# Reading a minibinder's interface with an N-acetyltransferase

The target is a bacterial N-acetyltransferase.

Target sequence: MEKDYLIRLEQPADYRETEAMVREAFWNVYRPGCYEHYVLHVLRKSSEFVPQLNLVMEKGHQIIGQICFVKAKMVDKNGNEVPVLTFGPLSIAPAYQRKGYGKKLLDYGIAQARKWGALYYALKVT

Starting binder sequence: MDFELSALAEPGRVLRILFIRRRDGSITVRYATDEEGVRALADAARRAAERGEYFVIIDYDLPKSEEELEEALEEAREAAERVFAAAD

Every structure and outcome here is computed, and none has been measured.

## L8T

L8, in the binder's first helix, rests against target M74. Would you call L8T beneficial, detrimental or neutral?

Detrimental, by prediction, so the starting binder remains the working design. T8 only grazes target K73, and binder D59 and A86 stop packing against target K124 and D107. Threonine is probably too short and polar to replace leucine here.

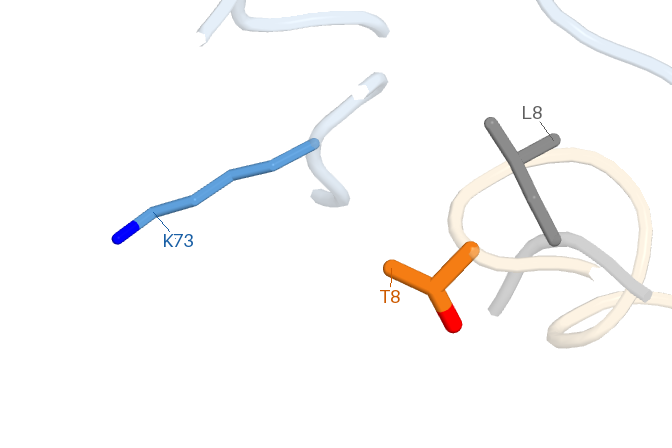
L8T near target K73, with the old binder laid onto the new pose, the old side chain gray, the new one orange and the target blue. Each close-up shows one of several predicted models, with close polar atoms joined by dashes; some don't hold up in repeat predictions, and the text doesn't count them.

## V56Y

V56, on the binder's third strand, touches target L123. Is it true that V56Y would impair recognition?

True, predicted recognition suffers, and valine stays. The design finds no reliable placement on the target, so we can only suspect that the ring is too bulky.

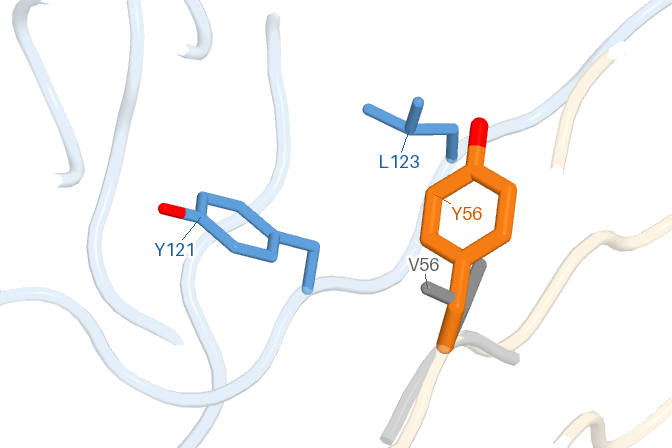
V56Y with target Y121 and L123.

## I58Y

Farther along that strand, I58 also meets target L123. What does I58Y do to target engagement?

Weaker engagement is predicted, and isoleucine stays. Y58 reaches target L123 and V125, but the binder shifts: its F55 loses a backbone hydrogen bond to target Y121, and its V83 leaves target I110 and Y121. Accommodating the ring seems to disturb the pairing between binder and target strands.

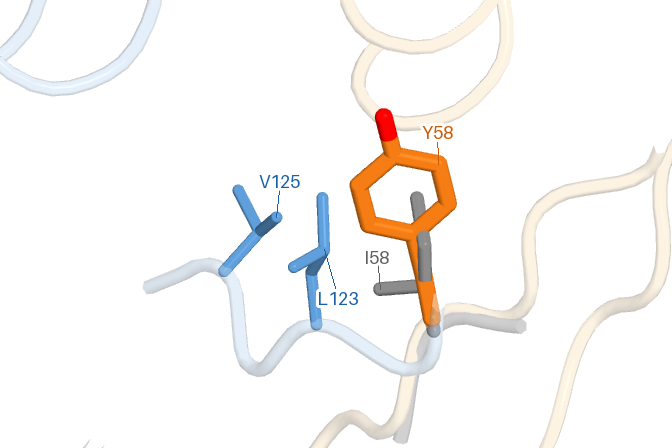
I58Y beside target L123 and V125.

## R39Q

R39, in the binder's second helix, lies against target D76 and K77. If R39Q is the only change, how does affinity compare?

Predicted affinity is roughly unchanged, and the working design keeps arginine. Q39 hydrogen-bonds to the backbone of target K77, which may offset the packing it gives up.

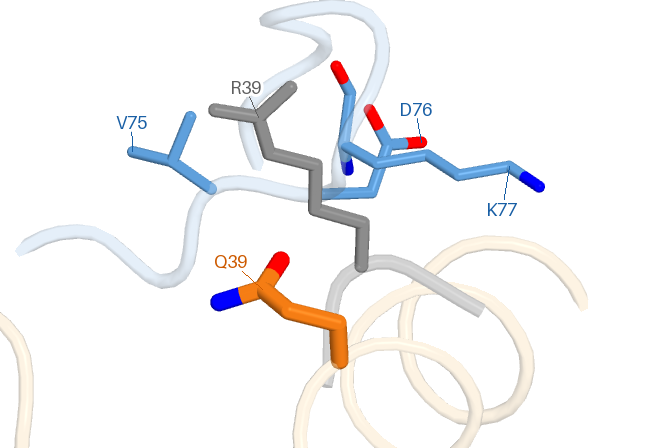
R39Q with target V75, D76 and K77.

## M1Q

The binder's first residue, M1, has no lasting contact with the target. Is M1Q beneficial, detrimental or neutral?

The prediction is detrimental, so methionine stays. This design cannot be placed on the target with confidence, a result the contacts do not explain.

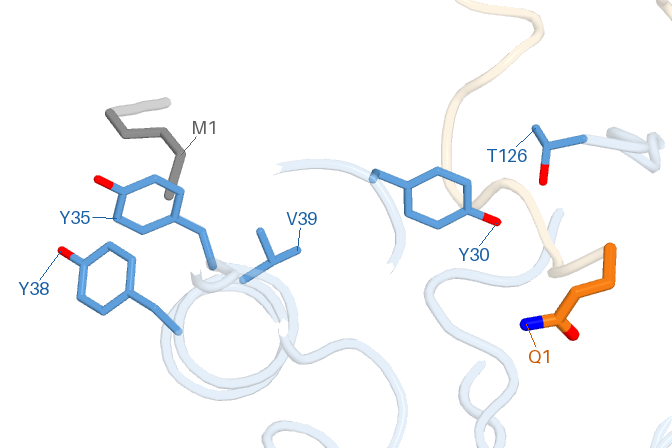
M1Q laid onto the earlier design's pose, near target Y35, Y38 and V39.

## I57V

Binder I57 packs against target M74 and A122, while its backbone hydrogen-bonds to target Y121 and L123. Would I57V impair recognition?

No, predicted recognition improves, and I57V enters the working design. Valine preserves all those contacts, although binder Y54 leaves target R114. The contacts offer no clear explanation; perhaps a smaller β-branched side chain lets the paired strands sit more comfortably.

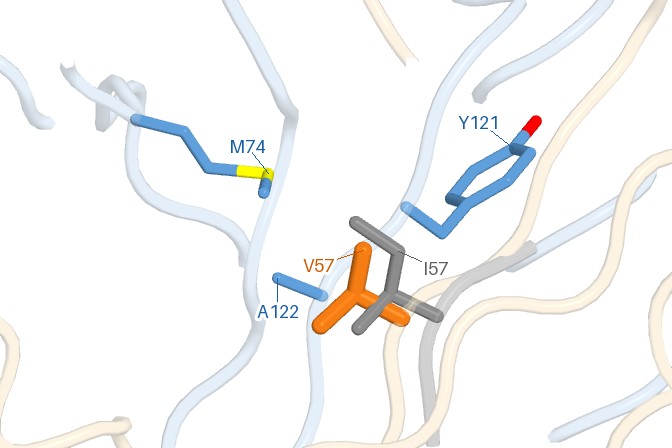
I57V among target M74, Y121 and A122.

## V56L

In this working design, binder V56 only brushes target Y121. What do you expect of engagement after V56L?

It is expected to weaken, so valine remains. L56 packs against target Y121 and L123, but binder V83 loses its contact with Y121. Together with V56Y, this suggests limited room, with larger side chains crowding their neighbours.

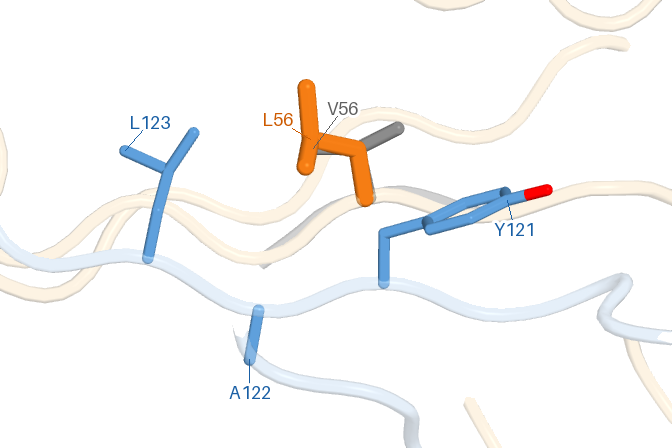
V56L alongside target Y121, A122 and L123.

## A87Y

A87, in the binder's third helix, hydrogen-bonds through its backbone to target R114. Imagine the working design with A87Y: where would its affinity stand?

Lower, as modelled, and alanine stays. Y87 touches target R114, L119 and Y121 and hydrogen-bonds to the L119 backbone. Meanwhile binder Y54 loses target L119 and binder A86 loses target D107, so the ring may be displacing more useful contacts.

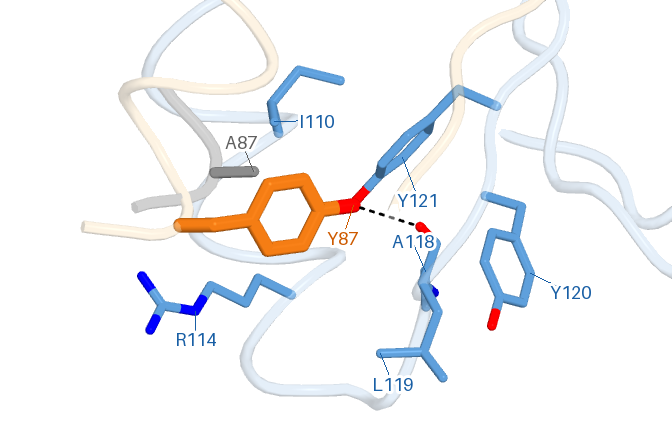
A87Y with target residues including R114, L119 and Y121.

## Y54P

Y54, in the loop leading into the binder's third strand, leans on target L119. Which describes Y54P: beneficial, detrimental or neutral?

Beneficial in the prediction, and the edit is carried forward. P54 makes only glancing contact with target L119 and Y120, but binder F55 gains a backbone hydrogen bond to L119. Proline restricts the backbone and may shape the loop so that the strand pairing extends.

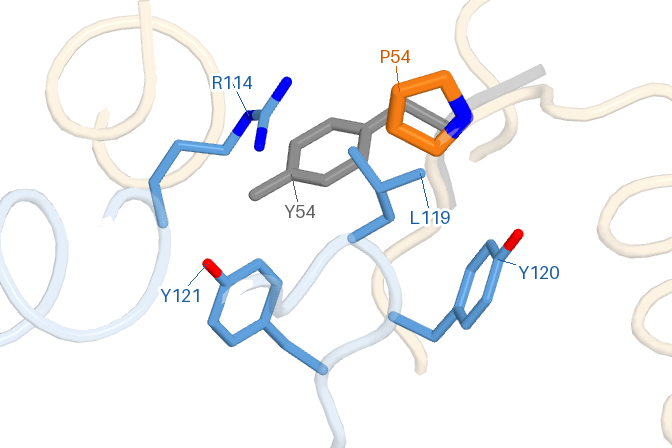
Y54P near target R114, L119, Y120 and Y121.

## A79L

A79, in the binder's third helix, makes no consistent target contact. Is it true that A79L would impair recognition?

Not true; computed recognition improves, and L79 joins the working design. It lightly touches target L106 and L123, while binder F55 gains target M74 and binder A42 loses it. Leucine may fill hydrophobic space beside the interface, though such faint contacts leave the reason uncertain.

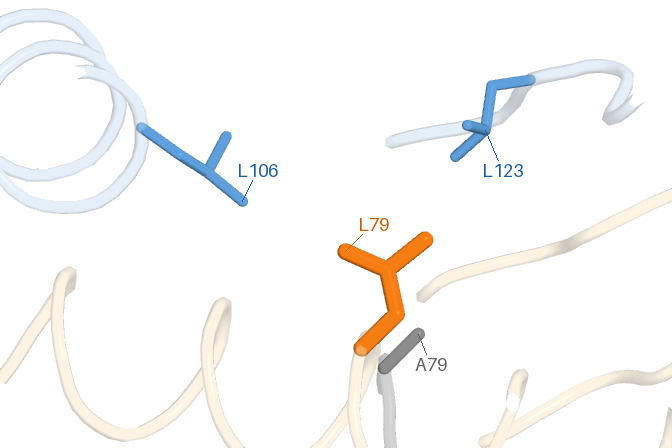
A79L with target L106 and L123.

## V57F

Binder V57 sits against target M74 and A122, its backbone paired with target Y121 and L123. What follows for engagement from V57F?

Weaker predicted engagement, so valine is retained. F57 keeps the same partners, but the binder moves, and its L5, L8 and A9 lose their contacts with target V70, A122 and K73. With valine ranking above both isoleucine and phenylalanine, this site appears to prefer a compact side chain.

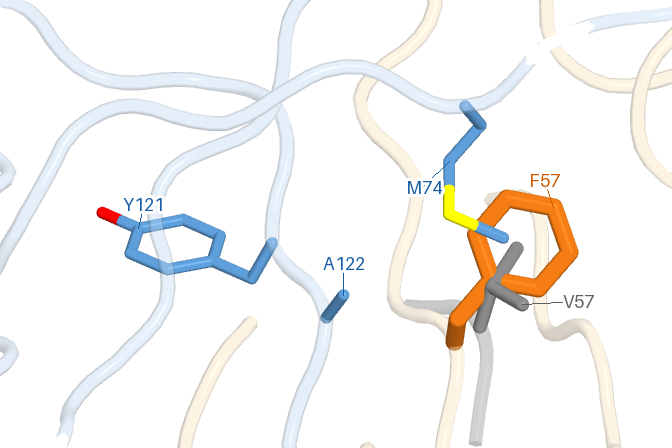
V57F among target M74, Y121 and A122.

## L8I

Binder L8 now lies against target A122 and L123. How would affinity compare in a design differing only by L8I?

Modelled affinity is comparable, and leucine stays. I8 contacts target A72, M74, T86 and A122. Since threonine fares worse, albeit in the starting binder, a sizeable hydrophobic side chain may matter more here than its exact shape.

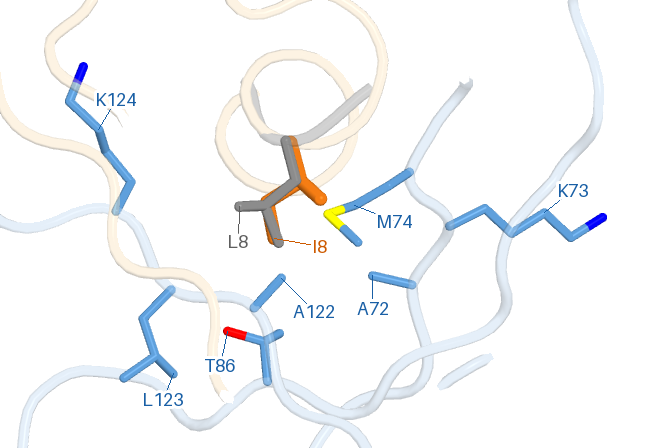
L8I with target residues including A72, M74, T86 and A122.

## A49L

A49, in the binder's second helix, touches target Y120 and hydrogen-bonds to it through the backbone. Is A49L beneficial, detrimental or neutral?

Strongly detrimental, the prediction says, and alanine stays. L49 touches target P83 and Y120, but the hydrogen bond is gone. Binder L5, A9 and F55 also lose target V70, K73 and M74. Alanine probably permits a close approach that leucine obstructs.

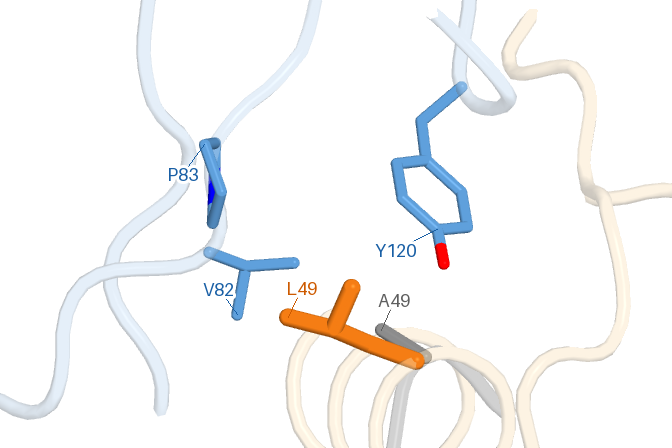
A49L beside target V82, P83 and Y120.

## A42V

In the same helix, A42 rests on target D76. Would A42V impair recognition?

Yes, predicted recognition is impaired, and the edit is dropped. V42 adds contact with target M74, but binder L8, A9 and R39 lose target A122, K73 and K77. The extra bulk may nudge the helices out of place, and valine also suits helices less well than alanine.

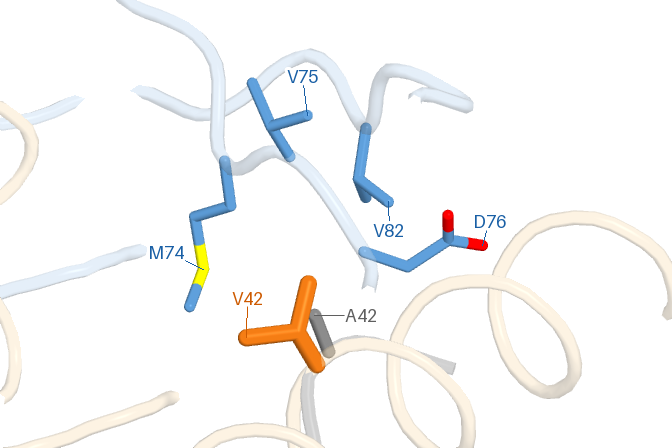
A42V near target M74, V75, D76 and V82.

## Y60I

Y60, on the binder's third strand, lies against target V125. What is the consequence of Y60I for engagement?

Little change is predicted, and tyrosine stays. I60 just skims V125, and the binder shifts. Its L5, L8 and A9 lose contacts while its F3 picks up target S46 and E48, so gains and losses may balance.

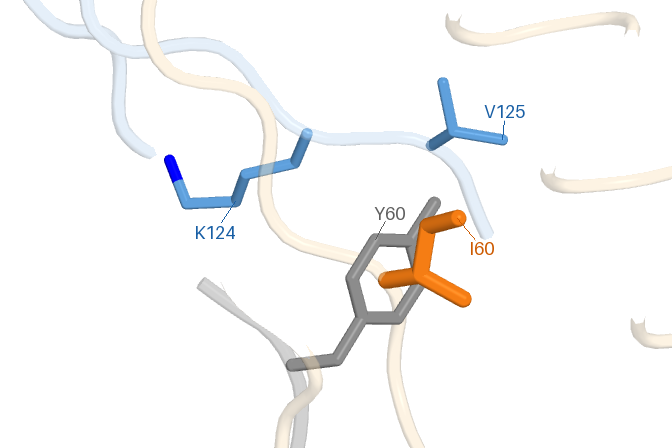
Y60I with target K124 and V125.

## A86G

A86, in the binder's third helix, nestles against target D107 and I110. With A86G alone, how does affinity compare with the working design's?

Computed affinity is lower, so alanine remains. G86 holds no stable contact, and binder R82 and A87 lose packing against target K103, D107 and R114. Removing the methyl group probably costs both direct packing and helix stability.

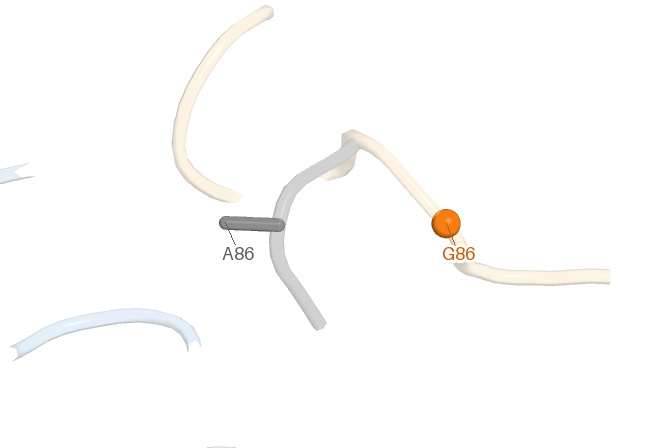
A86G, with the old binder laid onto the new pose.

## What this target wants from a binder

The best design carries I57V, Y54P and A79L. It ranks far above the starting binder, and its interface is predicted with confidence.

Final binder sequence: MDFELSALAEPGRVLRILFIRRRDGSITVRYATDEEGVRALADAARRAAERGEPFVVIDYDLPKSEEELEEALEEARELAERVFAAAD

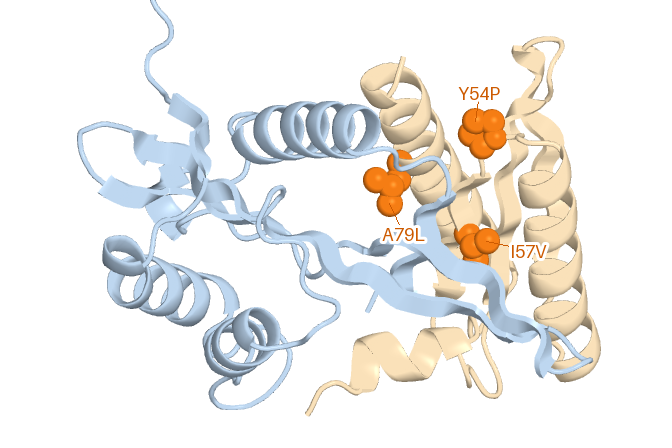
The whole final complex, with the target pale blue, the binder pale orange and the side chains from I57V, Y54P and A79L as orange spheres.

The predictions favor a binder strand that pairs with the target's: the backbones of binder F55, V57 and D59 hydrogen-bond along target L119 to V125. The F55 ring covers target M74, V82, V84 and Y120. Among the residues tried, the binder does best with valine at 56 and 57, isoleucine at 58 and proline leading in at 54.

Around that strand, they favor leucine or isoleucine at binder position 8, leucine at 79, and alanine at 42, 49, 86 and 87, where the helices approach the target. Binder V83 packs against target I110 and Y121. Binder R46, D61 and R82 form modelled salt bridges with target D76, K124 and D107, though no edit tests them directly. Binder positions 39 and 60 tolerate glutamine and isoleucine, respectively.

They disfavor larger side chains at binder positions 56 to 58, added bulk at 42, 87 and especially 49, threonine at 8, glycine at 86 and, for unclear reasons, glutamine at 1. On this target, a side chain that gains contacts of its own often costs the design contacts elsewhere.